# Design review: an antibody Fv against DNA primase

The target is DNA primase from Alphaproteobacteria: MTQSCASTLTRSLLGPDIFGAVNAAALPRLETLCRTWAPGGVTRGAEYLALNPTRNDRSIGSFCVNLRTGRWADFATGDAGGDPIALYAYLHGLKQIDAARRLALELGVAT

The starting Fv, numbered sequentially along each chain, is: VH: QVQLVQSGAEVKKPGSSVKVSCKASGGTFSLGTMHWVRQAPGQGLEYLGYIIPWPDKANYNEKFKGRVTITADKSTSTAYMELSSLRSEDTAVYYCARTSGGAGEEALQYWGQGTMVTVSS VL: DVVMTQSPLSLPVTLGQPASISCRSSQSLLLGNGMTNLYWFQQRPGQSPRRLIYKASNRDSGVPDRFSGSGSGTDFTLKISRVEAEDVGVYYCMQSVQLPFTFGQGTKLEIK

Modelled complex:
Amino acid sequence: MTQSCASTLTRSLLGPDIFGAVNAAALPRLETLCRTWAPGGVTRGAEYLALNPTRNDRSIGSFCVNLRTGRWADFATGDAGGDPIALYAYLHGLKQIDAARRLALELGVAT
Amino acid sequence: QVQLVQSGAEVKKPGSSVKVSCKASGGTFSLGTMHWVRQAPGQGLEYLGYIIPWPDKANYNEKFKGRVTITADKSTSTAYMELSSLRSEDTAVYYCARTSGGAGEEALQYWGQGTMVTVSS
Amino acid sequence: DVVMTQSPLSLPVTLGQPASISCRSSQSLLLGNGMTNLYWFQQRPGQSPRRLIYKASNRDSGVPDRFSGSGSGTDFTLKISRVEAEDVGVYYCMQSVQLPFTFGQGTKLEIK
Repeated sequence: MTQSCASTLTRSLLGPDIFGAVNAAALPRLETLCRTWAPGGVTRGAEYLALNPTRNDRSIGSFCVNLRTGRWADFATGDAGGDPIALYAYLHGLKQIDAARRLALELGVAT
Repeated sequence: QVQLVQSGAEVKKPGSSVKVSCKASGGTFSLGTMHWVRQAPGQGLEYLGYIIPWPDKANYNEKFKGRVTITADKSTSTAYMELSSLRSEDTAVYYCARTSGGAGEEALQYWGQGTMVTVSS
Repeated sequence: DVVMTQSPLSLPVTLGQPASISCRSSQSLLLGNGMTNLYWFQQRPGQSPRRLIYKASNRDSGVPDRFSGSGSGTDFTLKISRVEAEDVGVYYCMQSVQLPFTFGQGTKLEIK
């Protein structure tokens, strides 16, 4: 039953969607979060451009985060993701669920 | 479950170009990186480059400088690799590979079936 | 370019016996976030490559637990605890620390 626990009733045990709730809470604050996680970047329109802290990145340009959608990419490495939880997991070397839990605590999201 | 279906085999003359397609289904096309890799007969794997469909940006192995172009069409969930100025050494199976496009997926998780490109006079 | 060197290039193994494949990189594959961007692929005869191991030691879903990856820095190992007939094929390591991504030469595993 564990793999079949995708029913609506099992949502109440973990909250209605920790990933959705956390991503939704992160988006309005994403620029501030990015300045904490990857400091020293610049915002141009809806995009935050910064040095990628996971590598010896020497110039701004390859690592970008869309602050409206939460999509992000590093064009030097081809790494990419679709939301703030994925970004947090990437930057901190975490599994998705652990990233979601940590980010929930940072944002004050009840789970 | 991502599925990648590539275009059919091609026979080309030296000096011409080939454009191989890779149609993705499952996952989220616009969020995942599409990679291209080739394998000459009896040889190992060689990386060509990638495209991230959003914001529609590609990057290439410098060995193929000026000869390879990678593009994507988000409306059809299809990526393309075009190799120009073909030589006999370009005879190989060309593969596309990607993740599901979701968060936390790792590179080159799903592979297409391969497209044989034969360059001969 | 990061050079990836595999050994052995040919690996005949008796069924049921262990197999070990070495992969060495010309520079460290350890990233600032603590992750190691080293991957292992299996290519069975006539098939596309299949990812077995990601980030040096993590098995992909559906990969039998007789496969394991280990190592750090520049030296990595893929082990098969008990080789089965279906394991015949060529094994490749790959780095994704910098472009171009590069593969080892391949190790052809055969049953004696």

All structures and binding outcomes here are computed predictions, not measurements.

## CDR-L3 and CDR-H1 at target T77 and R71

Step 1 is VL F101Y, which is flagged as a possible affinity gain. The starting design has no reliably modelled binding position, so the contacts of the phenylalanine are unknown. With tyrosine, this CDR-L3 position hydrogen bonds to the backbone of target T77, in a loop. The change keeps the ring and adds only a hydroxyl, which plausibly supplies an anchor for the Fv. This variant becomes the baseline.

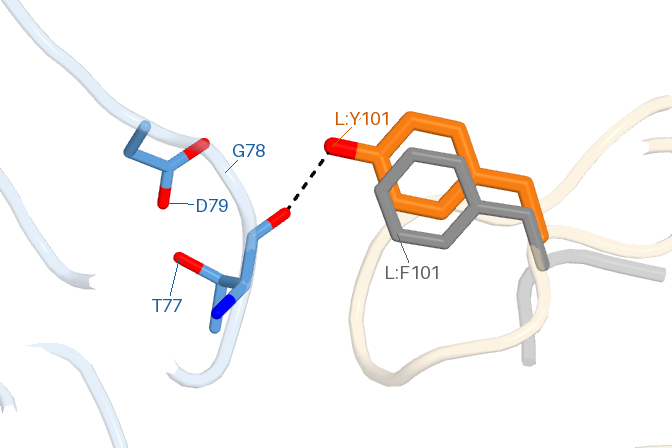
VL F101Y beside target T77, G78 and D79, with the old side chain in gray, the new one in orange and target residues in blue. These views use one predicted model apiece and draw its polar contacts as dashes; the discussion ignores those that don't recur across predictions.

Step 2, VH L31D in CDR-H1, looks like an improvement in predicted binding. The leucine rests against target G82. Aspartate keeps that contact and adds a salt bridge to target R71, while elsewhere VL L31 loses its packing against target T54. Pairing a negative charge with the arginine seems to outweigh that loss, and the change is carried forward.

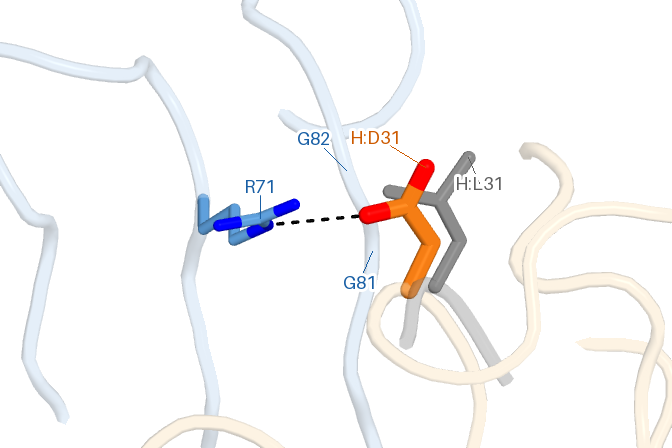
VH L31D with target R71, G81 and G82.

## CDR-H3, CDR-H2 and CDR-L1 around target Q96, F75 and T54

Taken on its own, VH G102S in step 3 appears neutral for predicted binding. The CDR-H3 glycine only grazes target A86 and Q96, and serine just brushes Q96. The added hydroxyl finds no partner on the target, which may be why it matters so little. The baseline keeps glycine.

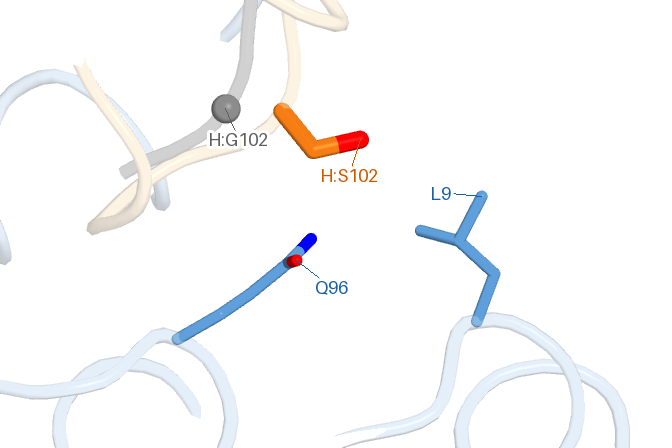
VH G102S with target L9 and Q96.

Against the baseline, step 4, VH G101N with VL N33F, lowers predicted affinity. In CDR-H3, asparagine replaces the glycine's faint contacts with hydrogen bonds to target D83 and the G82 backbone, and its own backbone bonds to target Q96. In CDR-L1, VL N33 sits against target T54 and G93 and hydrogen bonds to the backbone of the helical Y90; phenylalanine trades all this for packing on target L91.

Elsewhere, VH G102 gains a backbone bond with target A80 and VL L31 meets target R55, but VH D31 comes close to the similarly charged target D83. That repulsion or the lost Y90 bond could outweigh the gains, though the two changes cannot be separated. Neither is kept.

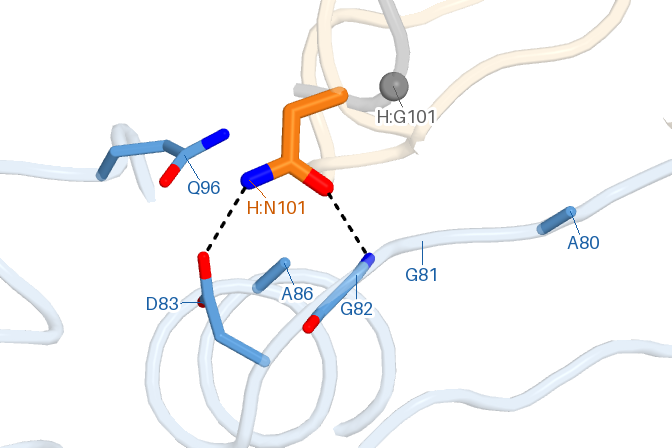
VH G101N among target A80, G81, G82, D83, A86 and Q96.

In step 5, the model says VH K57R leaves the interface about as strong as before. Lysine and arginine at this CDR-H2 position both lie against target F75, probably through their long hydrocarbon stems. VH A103 loses its packing on target A89 at no evident cost. Lysine stays.

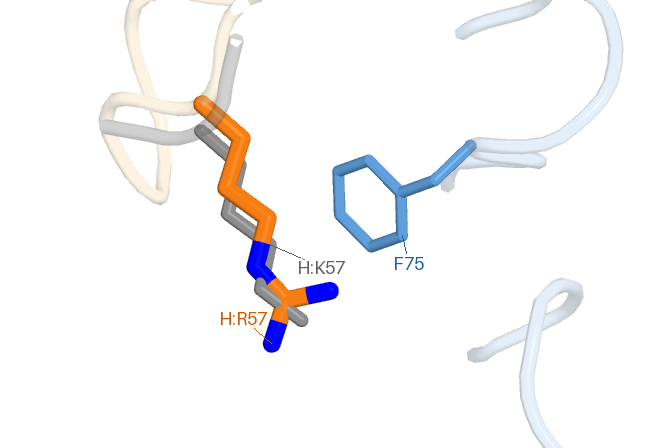
VH K57R next to target F75.

The step 6 variant, VL L31D with VL N33T, gives a large predicted loss of affinity. At VL 31, aspartate skims target T54 just as leucine does. At VL 33, threonine still packs against T54 but loses target G93 and the hydrogen bond to the Y90 backbone. The shorter, branched side chain may not reach as far as the amide, and the new negative charge may carry its own cost. Both changes are dropped.

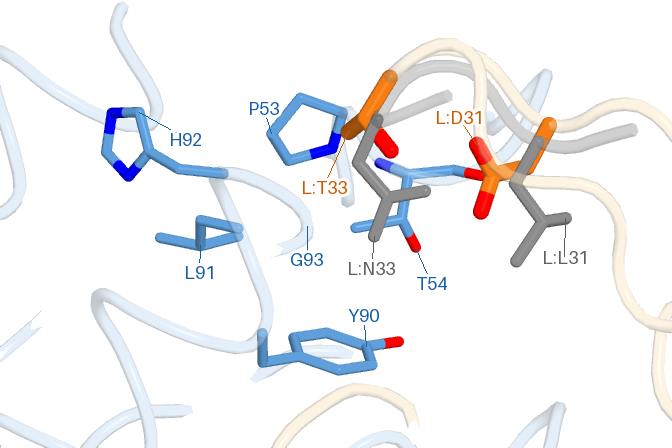
VL N33T and VL L31D with target P53, T54 and Y90 through G93.

Step 7 pairs VH K57G with VL N33L and is flagged for a predicted affinity loss. Glycine removes the side chain that lies on target F75, leaving only a glancing contact. Leucine is close to asparagine in size and packs against target P53 and T54, but it cannot make the Y90 hydrogen bond and no longer meets target G93. Either change could be responsible, and the baseline stands.

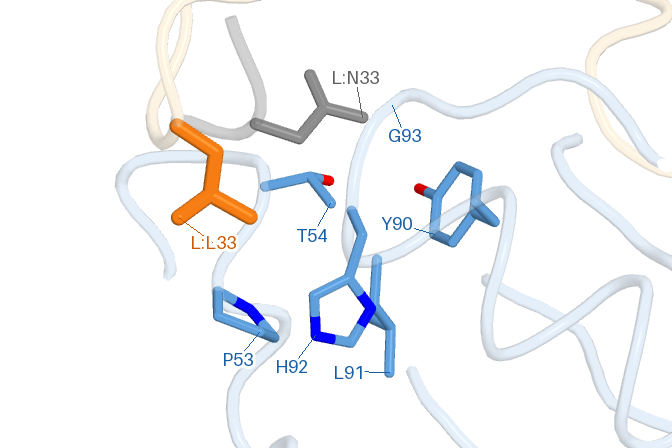
VL N33L with target P53, T54 and Y90 through G93.

Step 8, VH N59I with VL N33T, looks like a setback for predicted binding. VH N59 in CDR-H2 hydrogen bonds to the backbone of target F75, whereas isoleucine hardly reaches that residue. Threonine at VL 33 again retains only target T54. Each change removes a bond to the target's backbone, and neither is kept.

These replacements of VL N33 all lose the Y90 bond and all belong to poorer variants, which suggests that the amide matters, although each comes with a second change. The steeper fall in step 6, which shares VL N33T, hints that VL L31D adds a penalty there.

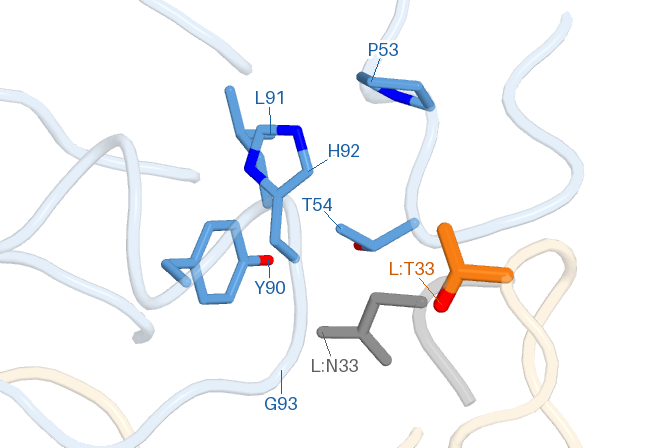
VL N33T with target P53, T54 and Y90 through G93.

Taken together, VH D31L and VH A103M in step 9 appear to disfavor binding in the model. Returning to leucine keeps the target G82 contact but gives up the R71 salt bridge, undoing step 2. In CDR-H3, alanine fits against the target helix at A86 and A89, while methionine loses both and only grazes target Q96. Step 2 makes the lost salt bridge a likely contributor; whether methionine's bulk also hurts is unresolved. The baseline is unchanged.

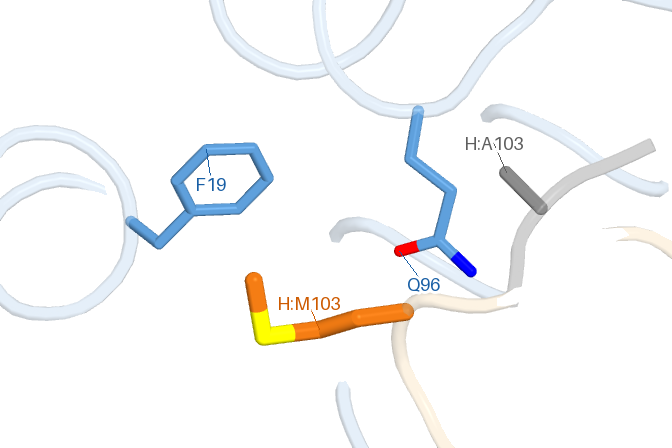
VH A103M with target F19 and Q96, the old binder laid onto the new pose.

## The target's G78–A80 strand and the loops at G93 and F75

Relative to the baseline, VH T33N in step 10 sharply lowers predicted affinity. Both threonine and asparagine at this CDR-H1 position hydrogen bond to the backbone of target G78, so the direct contact does not explain the drop. In the variant, VH E106 comes close to target D79, and repulsion between these acids may contribute. Threonine is retained.

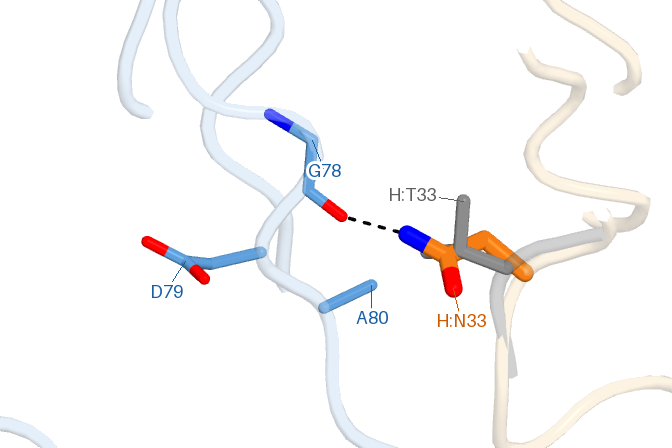
VH T33N beside target G78, D79 and A80.

For step 11, the model says VL M35K weakens the interface. Either side chain at this CDR-L1 position rests on target G93, while VH A103 shifts from target A89 to W72. The contacts offer no clear cause. One possibility is that lysine's charge is partly shielded from water without gaining a partner, a cost that neutral methionine avoids. Methionine stays.

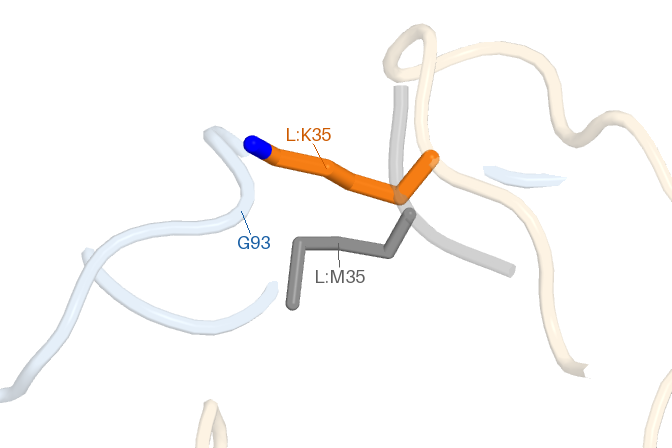
VL M35K next to target G93.

The step 12 variant, VH I52F, comes out with a predicted affinity loss. Isoleucine in CDR-H2 packs against target F75, G78 and A80. Phenylalanine keeps these and spreads onto target A73, D74 and D79. Touching more of the target does not help here, perhaps because the rigid ring crowds the strands or keeps water from the aspartates. The change is not kept.

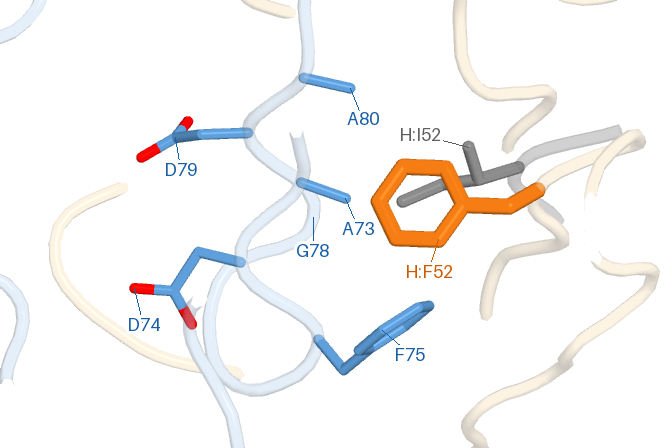
VH I52F among target A73, D74, F75, G78, D79 and A80.

Step 13, VH K57Y, is flagged as making little difference to predicted affinity. Tyrosine lies against target F75 as lysine does, and VH A103 again loses its contact with target A89. Since lysine, arginine and tyrosine fare alike, the position seems to offer F75 a packing surface with no need for positive charge. The baseline keeps lysine.

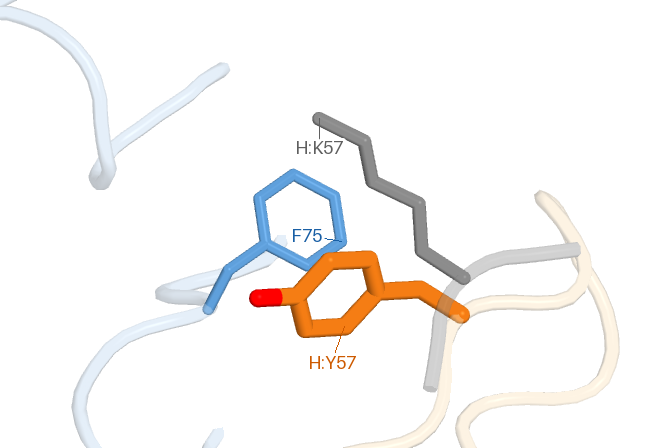
VH K57Y next to target F75.

## Target R71, D79 and the neighboring loops

Step 14, VH S30E with VL L31R, looks like an improvement in predicted binding. Serine at VH 30 scarcely meets target R71; glutamate packs against it, forms a salt bridge and hydrogen bonds to it through its own backbone. Leucine at VL 31 only skims target T54. Arginine hydrogen bonds to the T54 backbone and side chain and to target Y90, and forms a salt bridge with target D79.

In addition, VH Y50 gains a bond to the target G78 backbone and VH W54 meets target C64. Both changes supply a complementary charge, so the gain cannot be assigned to either alone. Having target D79 within reach of VL 31 may also help explain the poor result with aspartate there in step 6. Both changes enter the baseline.

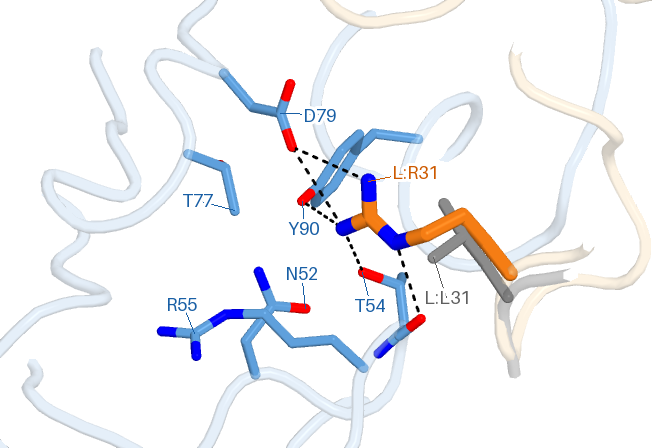
VL L31R with target N52, T54, R55, T77, D79 and Y90.

By itself, VH P55S in step 15 appears to favor binding in the model. Proline and serine both lie against target F75. The neighboring VH W54 gains packing on target A73 and leaves C64, while VH Y50 loses its packing on target T77 and its bond to the G78 backbone. These exchanges do not clearly explain the gain, though removing proline's constraint may let CDR-H2 settle more comfortably. Serine is carried forward.

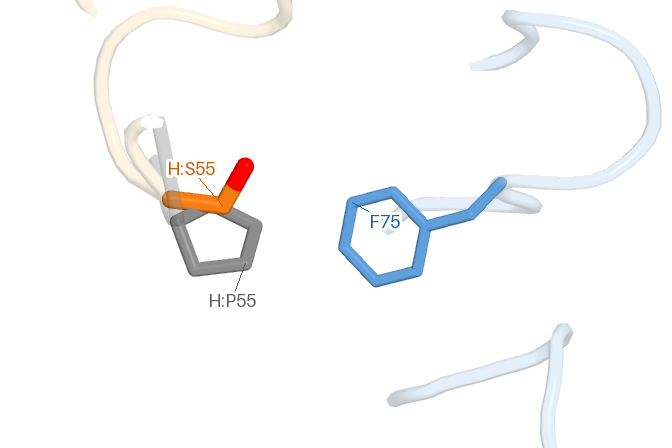
VH P55S next to target F75.

In step 16, VL R31K keeps predicted affinity near the baseline. Lysine preserves the packing on target T54 and the salt bridge with target D79. It loses arginine's hydrogen bonds to target T54 and Y90, but also avoids its close approach to the positive target R55. The shared salt bridge may be what counts most, or the lost bonds and the eased repulsion may cancel. Arginine stays.

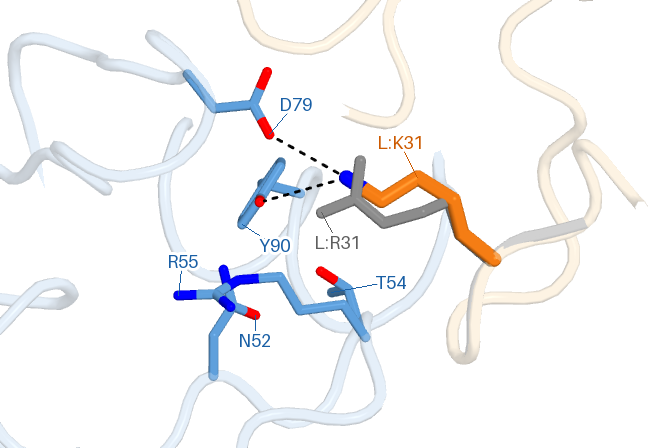
VL R31K with target N52, T54, R55, D79 and Y90.

## The whole interface

The best design is the step 15 variant, which carries VH S30E, L31D and P55S together with VL L31R and F101Y. It has a confidently modelled interface and is predicted to bind far better than the start.

Its sequence is: VH: QVQLVQSGAEVKKPGSSVKVSCKASGGTFEDGTMHWVRQAPGQGLEYLGYIIPWSDKANYNEKFKGRVTITADKSTSTAYMELSSLRSEDTAVYYCARTSGGAGEEALQYWGQGTMVTVSS VL: DVVMTQSPLSLPVTLGQPASISCRSSQSLLRGNGMTNLYWFQQRPGQSPRRLIYKASNRDSGVPDRFSGSGSGTDFTLKISRVEAEDVGVYYCMQSVQLPYTFGQGTKLEIK

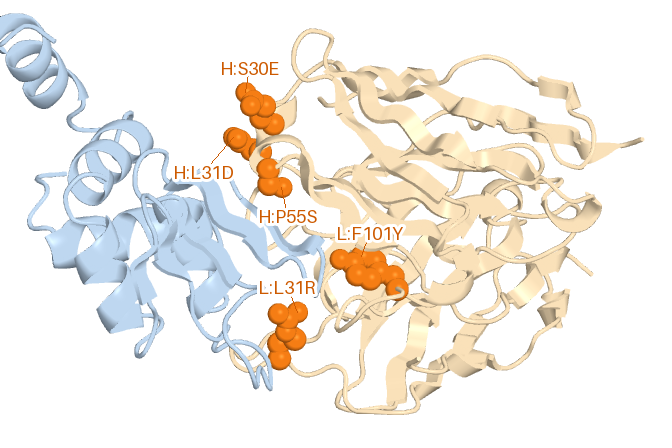
The final complex, with the target in pale blue, the binder in pale orange and the side chains that differ from the start as orange spheres.

The predictions favor complementary charges at target R71 and D79. Facing R71, they favor acidic residues in CDR-H1, with direct support for VH D31 and support only from a paired change for VH E30. Facing D79, they favor a long, positive side chain at VL 31. That evidence comes from the same pair, and lysine serves about as well as arginine.

They also favor polar side chains that reach the target's backbone: VL Y101 to T77, VH T33 to G78, VH N59 to F75 and VL N33 to Y90. Single changes support the tyrosine and threonine, while the case for the asparagines rests on combined ones. VH Y50, VL G32 and VL Y54 add modelled hydrogen bonds but remain untested.

For packing, the predictions prefer isoleucine at VH 52 against the target strands, serine over proline at VH 55, and neutral methionine at VL 35 against target G93. VH 57 accepts lysine, arginine or tyrosine against target F75. The changes to avoid are asparagine at VH 33, phenylalanine at VH 52 and lysine at VL 35. With less certainty, the predictions also argue against an acid at VL 31, glycine at VH 57, a bulky residue at VH 103, and giving up the amide at VL 33 or VH 59.